# Mutations in a minibinder against a Paenibacillus thioredoxin family protein

The target was a thioredoxin family protein from Paenibacillus, possibly a single domain of it: MPERTEAELKKRSDDGGAFAVFLYTPLCGTCKVSARMLEIVQVMRPQLSVDRANVNFLPQLVRQWKVESVPCLVHIEQGTVVRKLYAFESVENVDRFLEPLYADERTNNDEPE

The starting design was a 68-residue minibinder: GPSRRMRRAFMRFLTARIKFENKPTPKNKAAVEKTAKKMKKLKKELPGEWKELVEKEGPKYLSEKNLQ

The site combined nonpolar and charged side chains. Target helices presented Val33, Met37, Ile40, Met44 and Val91 alongside Arg36, Glu92 and Asp95, while loops supplied Arg45, Glu89 and Ser90. The starting binder met this surface with its first helix.

All structures and binding effects described here were predicted by a model, and experiments might show otherwise. Each variant was compared with the parent sequence, meaning the best design up to that point.

## Met11His

Binder Met11, in the first helix, lay against target Met44, Val91, Glu92 and Asp95. With histidine in its place, the variant was expected to be a far weaker binder. The model found no reliable arrangement for the complex, probably because a rigid, polar ring fitted poorly where a flexible, nonpolar chain had been.

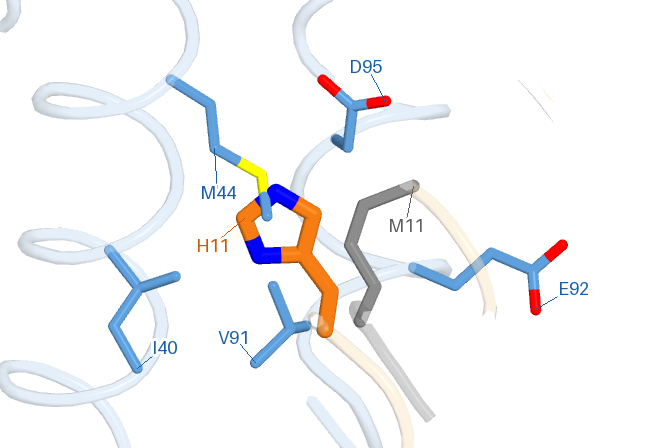
Met11His overlaid on the parent's pose near target Met44, Val91, Glu92 and Asp95, with the old side chain gray, the new one orange and target residues blue. Only one of the repeated predictions is pictured each time, with dashes for its possible hydrogen bonds; the description keeps to bonds found in a majority of the models.

## Met11Leu

Leucine replaced the same methionine beside target Met44 and Val91. This mutation was expected to hurt, and it left the binding mode uncertain. Since leucine is also nonpolar, the position seemed to depend on shape as well as hydrophobicity.

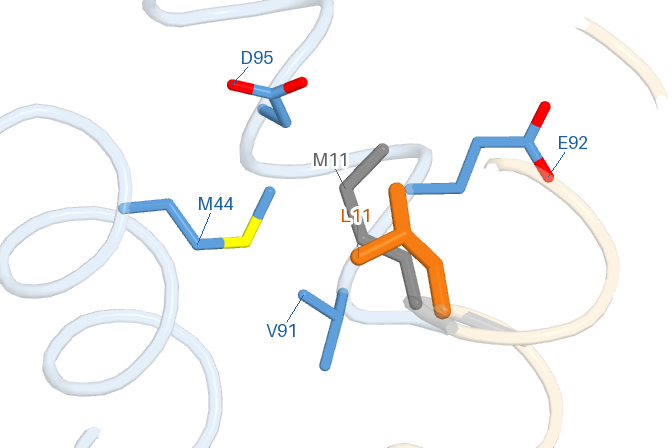
Met11Leu with target Met44, Val91, Glu92 and Asp95.

## Leu14Met

Binder Leu14, a turn further along, rested on target Ile40 and was changed to methionine. The modelled interface improved greatly, and the mutation was carried forward.

Met14 still met Ile40. Elsewhere, binder Arg7 and Glu57 gained contact with target Met44, and binder Tyr61 reached Ile40 as binder Ile18 left it. The unbranched chain may have let the surrounding surfaces settle together more closely.

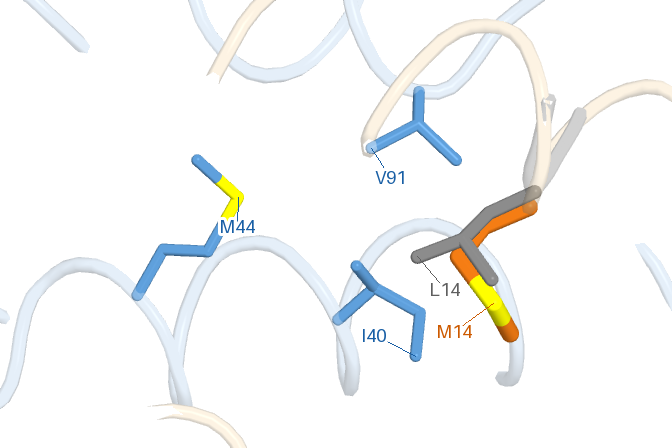
Leu14Met with target Ile40, Met44 and Val91.

## Arg12Lys

Arg12 of the binder's first helix, which formed a salt bridge with target Glu92, became lysine. Predicted binding stayed about the same, and arginine was retained. Lys12 only grazed Glu92, but binder Thr15 gained a hydrogen bond to that glutamate, perhaps offsetting the loss.

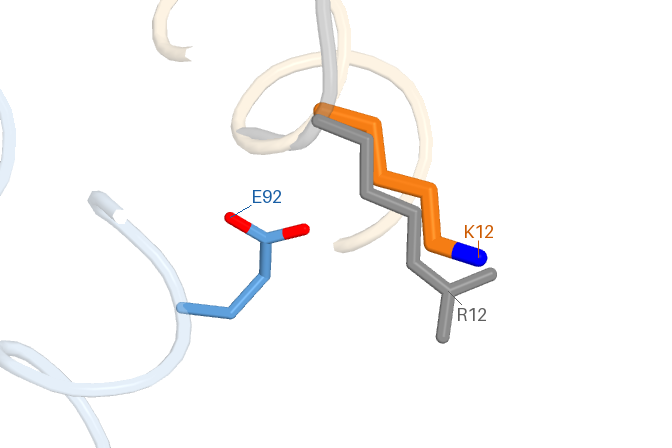
Arg12Lys with target Glu92.

## Arg8Lys

A turn earlier, binder Arg8 both leaned on target Glu92 and paired with its charge. Lysine here left the modelled interface about as good as before and was not adopted. It made only marginal contact with Glu92, suggesting that this salt bridge added little, as is common for ion pairs that compete with water.

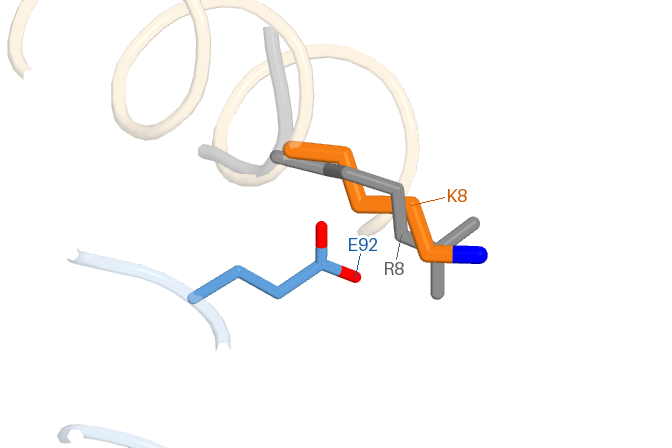
Arg8Lys with target Glu92.

## Phe10Asp

Aspartate was substituted for Phe10, a first-helix residue of the binder that covered target Ile40 and Met44. By the model, the variant was much less likely to bind, and it could not be placed with confidence. The likely cost was twofold: a broad nonpolar surface was removed, and a carboxylate faced side chains that could not replace its hydrating water.

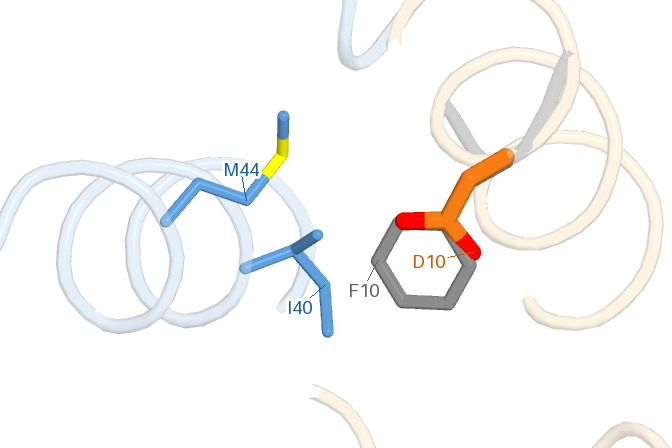
Phe10Asp overlaid on the parent's pose, with target Ile40 and Met44.

## Glu21Asp

Binder Glu21, late in the first helix, made a salt bridge with target Arg36. Shortening it to aspartate was expected to make little difference, so glutamate stayed. Asp21 preserved the bridge, presumably because the long arginine side chain could accommodate either reach.

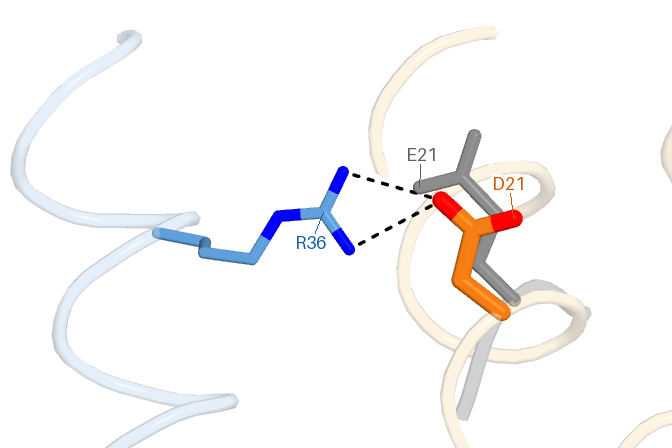
Glu21Asp with target Arg36.

## Ile18Lys

Lysine took the place of binder Ile18, which projected from the first helix onto target Arg36 and Met37. The modelled interface deteriorated sharply, with no dependable bound geometry. A positive charge here would plausibly repel Arg36 while spoiling the nonpolar contact with Met37.

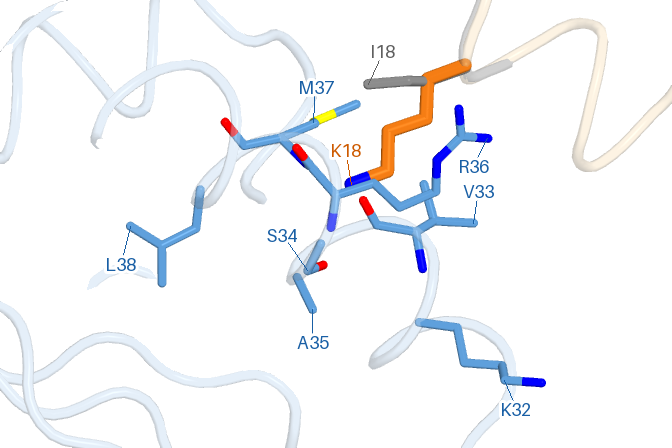
Ile18Lys overlaid on the parent's pose, with target Lys32 through Leu38.

## Met11Ile

Binder Met11, in contact with target Met44, Val91, Glu92 and Asp95, was mutated to isoleucine. The result was expected to be a much weaker binder. Ile11 no longer reached Asp95, although it kept the other contacts. Together with the histidine and leucine variants, this pointed to a need for methionine's length and flexibility.

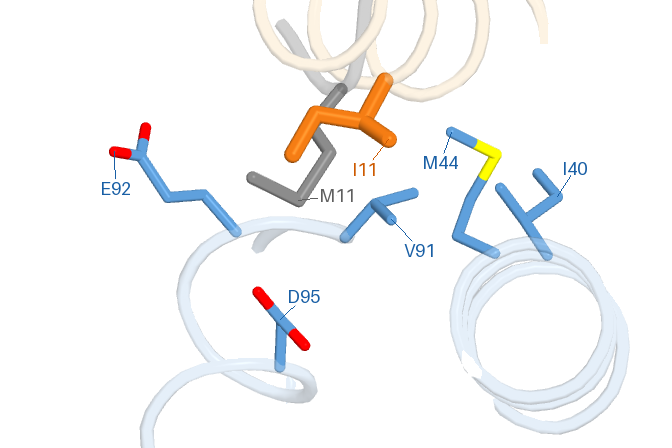
Met11Ile with target Ile40, Met44, Val91, Glu92 and Asp95.

## Asn22Val

Binder Asn22, toward the end of the first helix, touched target Val33. Exchanging it for valine made binding less likely, by the model. Val22 also touched Val33, so the contacts did not explain the decline.

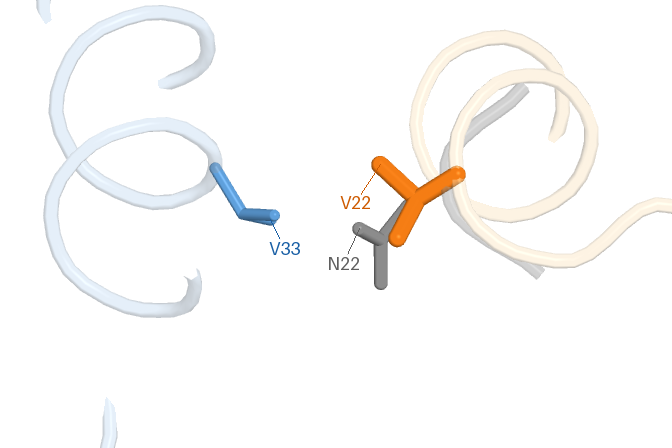
Asn22Val with target Val33.

## Lys56Leu

In the binder's third helix, Lys56 had no lasting contact with the target. Its mutation to leucine was expected to help, and this variant became the parent sequence.

Leu56 settled against target Pro46. Binder Arg7 also came to lie against target Arg45, while binder Glu57 lost its contact with target Met44. The leucine probably extended the nonpolar interface onto the proline ring.

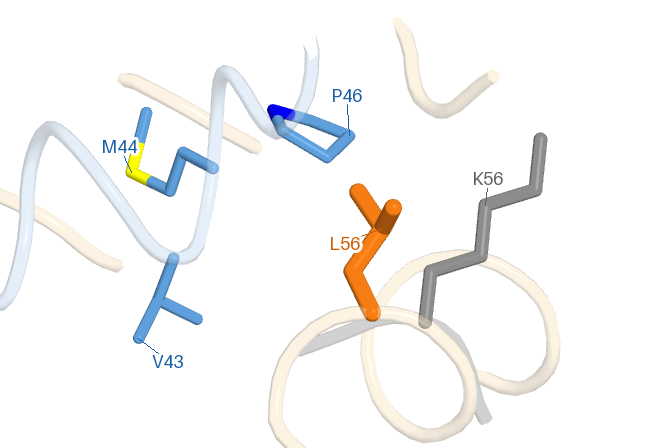
Lys56Leu with target Val43, Met44 and Pro46.

## Asn22Ile

Binder Asn22, still beside target Val33, was changed to isoleucine. The modelled interface deteriorated, even though Ile22 maintained that contact. Both isoleucine and valine branch at the beta carbon and lack asparagine's hydrogen-bonding amide, and either feature might have been awkward near a helix end.

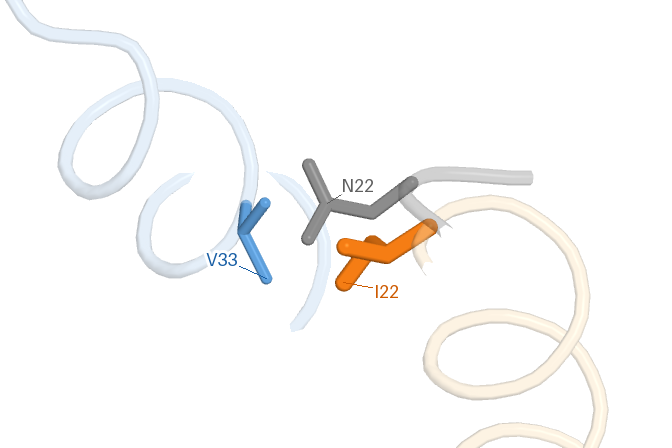
Asn22Ile with target Val33.

## Arg7Val

Valine replaced Arg7 of the binder's first helix, which lay along target Met44 and Arg45 despite sharing the latter's charge. The mutation was expected to hurt badly, and no convincing complex emerged. Packing by arginine's long side chain may have been worth more than any relief from repulsion.

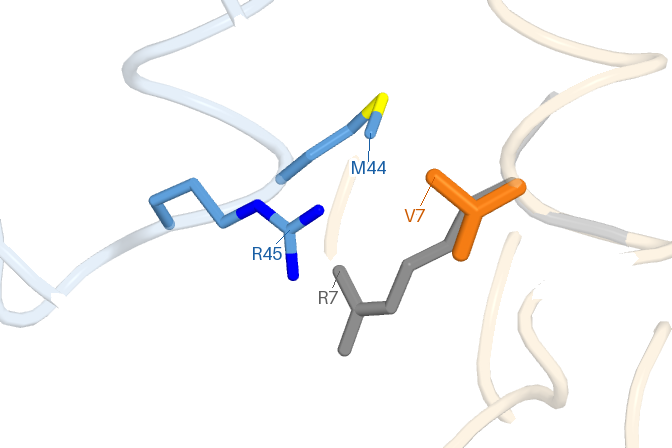
Arg7Val overlaid on the parent's pose, with target Met44 and Arg45.

## Met14Ile

Binder Met14, seated on target Ile40, became isoleucine. This variant was far less likely to bind, according to the model. Ile14 still touched Ile40 and binder Glu57 gained contact with target Val43, but binder Phe10 and Leu56 parted from target Ile40 and Pro46, respectively. Like the original leucine, isoleucine is branched and apparently hindered the fit of other residues.

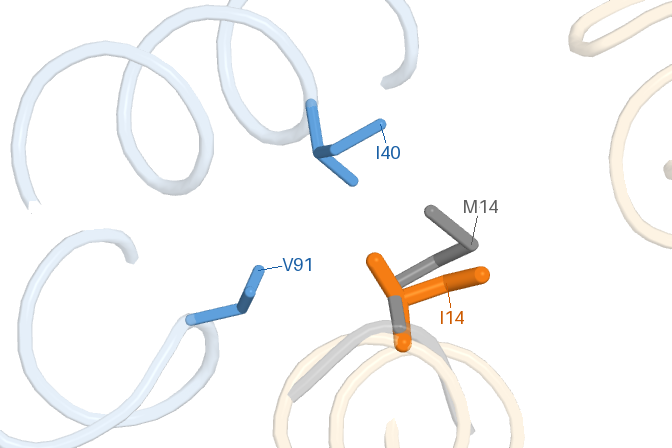
Met14Ile with target Ile40 and Val91.

## Glu21Phe

Binder Glu21, the ionic partner of target Arg36, was mutated to phenylalanine. A far weaker binder was expected, and its position on the target was unresolved. Because aspartate had been tolerated, loss of the negative charge was a likely cause, though the ring's bulk could have contributed.

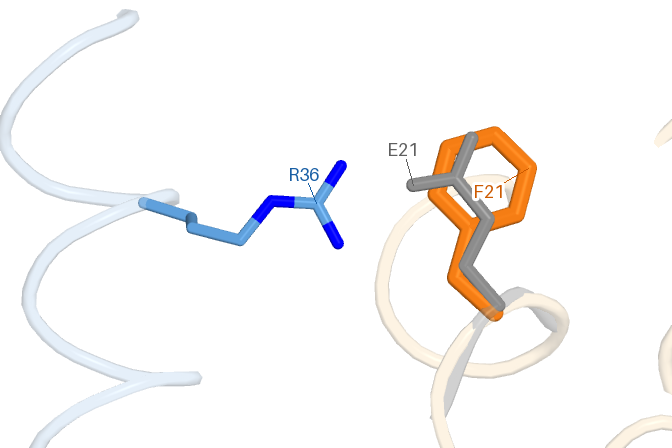
Glu21Phe overlaid on the parent's pose, with target Arg36.

## Arg4Ser

Early in the first helix, binder Arg4 made contact and a salt bridge with Glu113, the last residue of the target sequence. Serine was expected neither to help nor to hurt appreciably, and it was not kept. Ser4 had no persistent partner, and binder Arg7 lost its packing against target Arg45. Chain ends are often mobile, which may be why the bridge was dispensable.

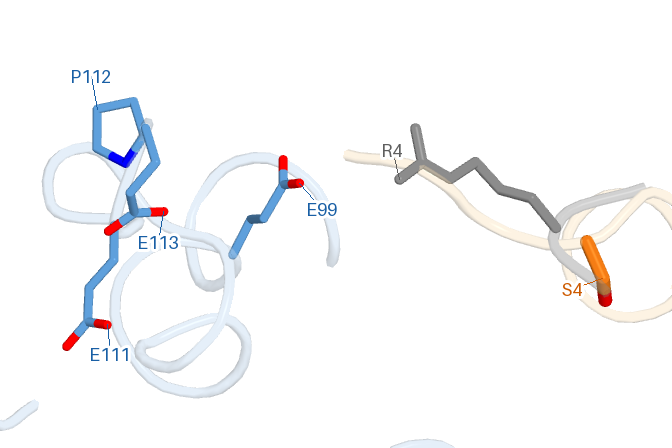
Arg4Ser with target Glu99, Glu111, Pro112 and Glu113.

## Glu57Val

Glu57, in the binder's third helix, only brushed target Val43. With valine there, the variant was expected to be a stronger binder, and it became the parent sequence.

Val57 packed against Val43, and neighbouring binder Leu56 gained contact with target Met44. Replacing a carboxylate with hydrocarbon probably allowed the helix to sit closer to this nonpolar patch.

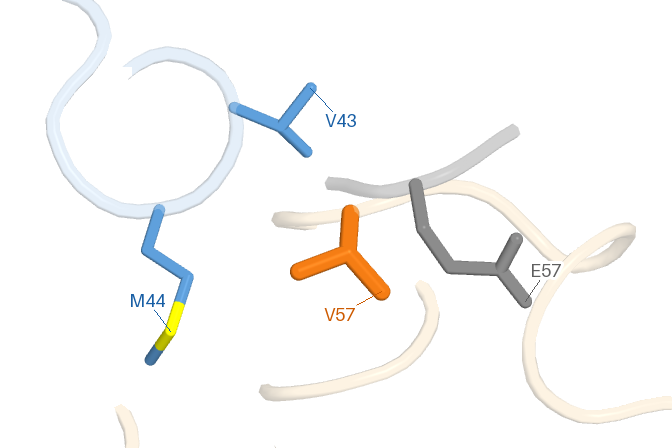
Glu57Val with target Val43 and Met44.

## Val57Ile

Binder Val57, resting on target Val43, was enlarged to isoleucine. By the model, binding was about equally likely, and valine was retained. Ile57 met the same partner, so the extra carbon seemed to add nothing useful.

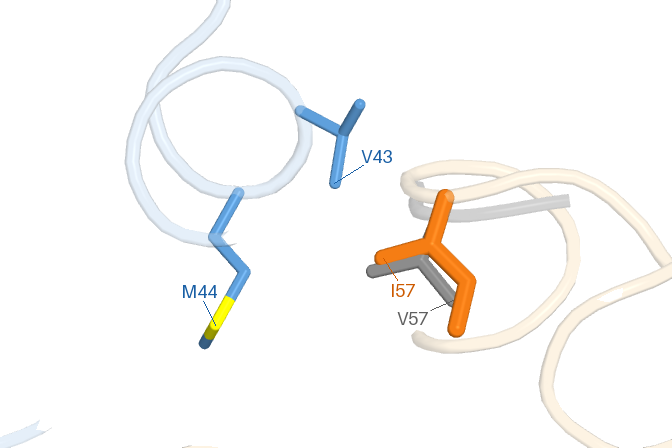
Val57Ile with target Val43 and Met44.

## The resulting design and the target's preferences

The best design carried Leu14Met, Lys56Leu and Glu57Val. It had a confidently modelled interface and was expected to be a far stronger binder than the starting design.

Its sequence was: GPSRRMRRAFMRFMTARIKFENKPTPKNKAAVEKTAKKMKKLKKELPGEWKELVELVGPKYLSEKNLQ

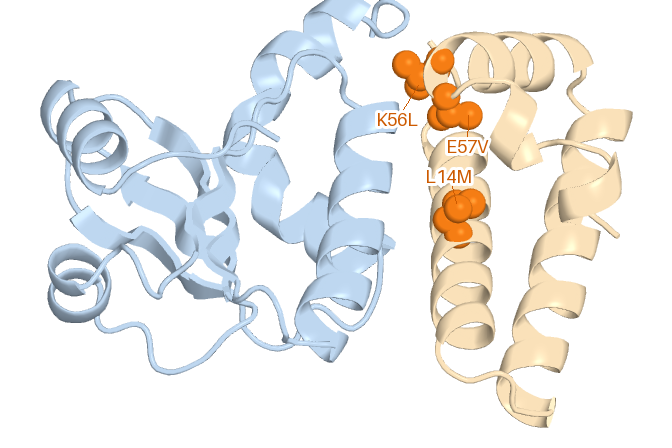
The whole final complex, with the target pale blue, the binder pale orange and the side chains that differ from the start as orange spheres.

The predictions favored a nonpolar core in which binder Phe10, Met11, Met14 and Ile18 covered target Met37, Ile40, Met44 and Val91. Flexible, unbranched methionine was preferred at positions 11 and 14. The third helix extended this surface over target Val43, Met44 and Pro46, with leucine at 56 and either valine or isoleucine at 57.

Around the core, the model favored an acidic residue at binder position 21 opposite target Arg36, the long arginine at 7 and asparagine at 22. The salt bridges from binder positions 4, 8 and 12 could each be given up singly. Binder Thr15 and Lys19 formed hydrogen bonds to the target backbone at Val91 and Glu89, respectively, but their importance was not tested.

The predictions argued against charge at binder positions 10 and 18, branched side chains at 11, 14 and 22, histidine at 11, a short valine at 7 and an aromatic ring in place of the acid at 21.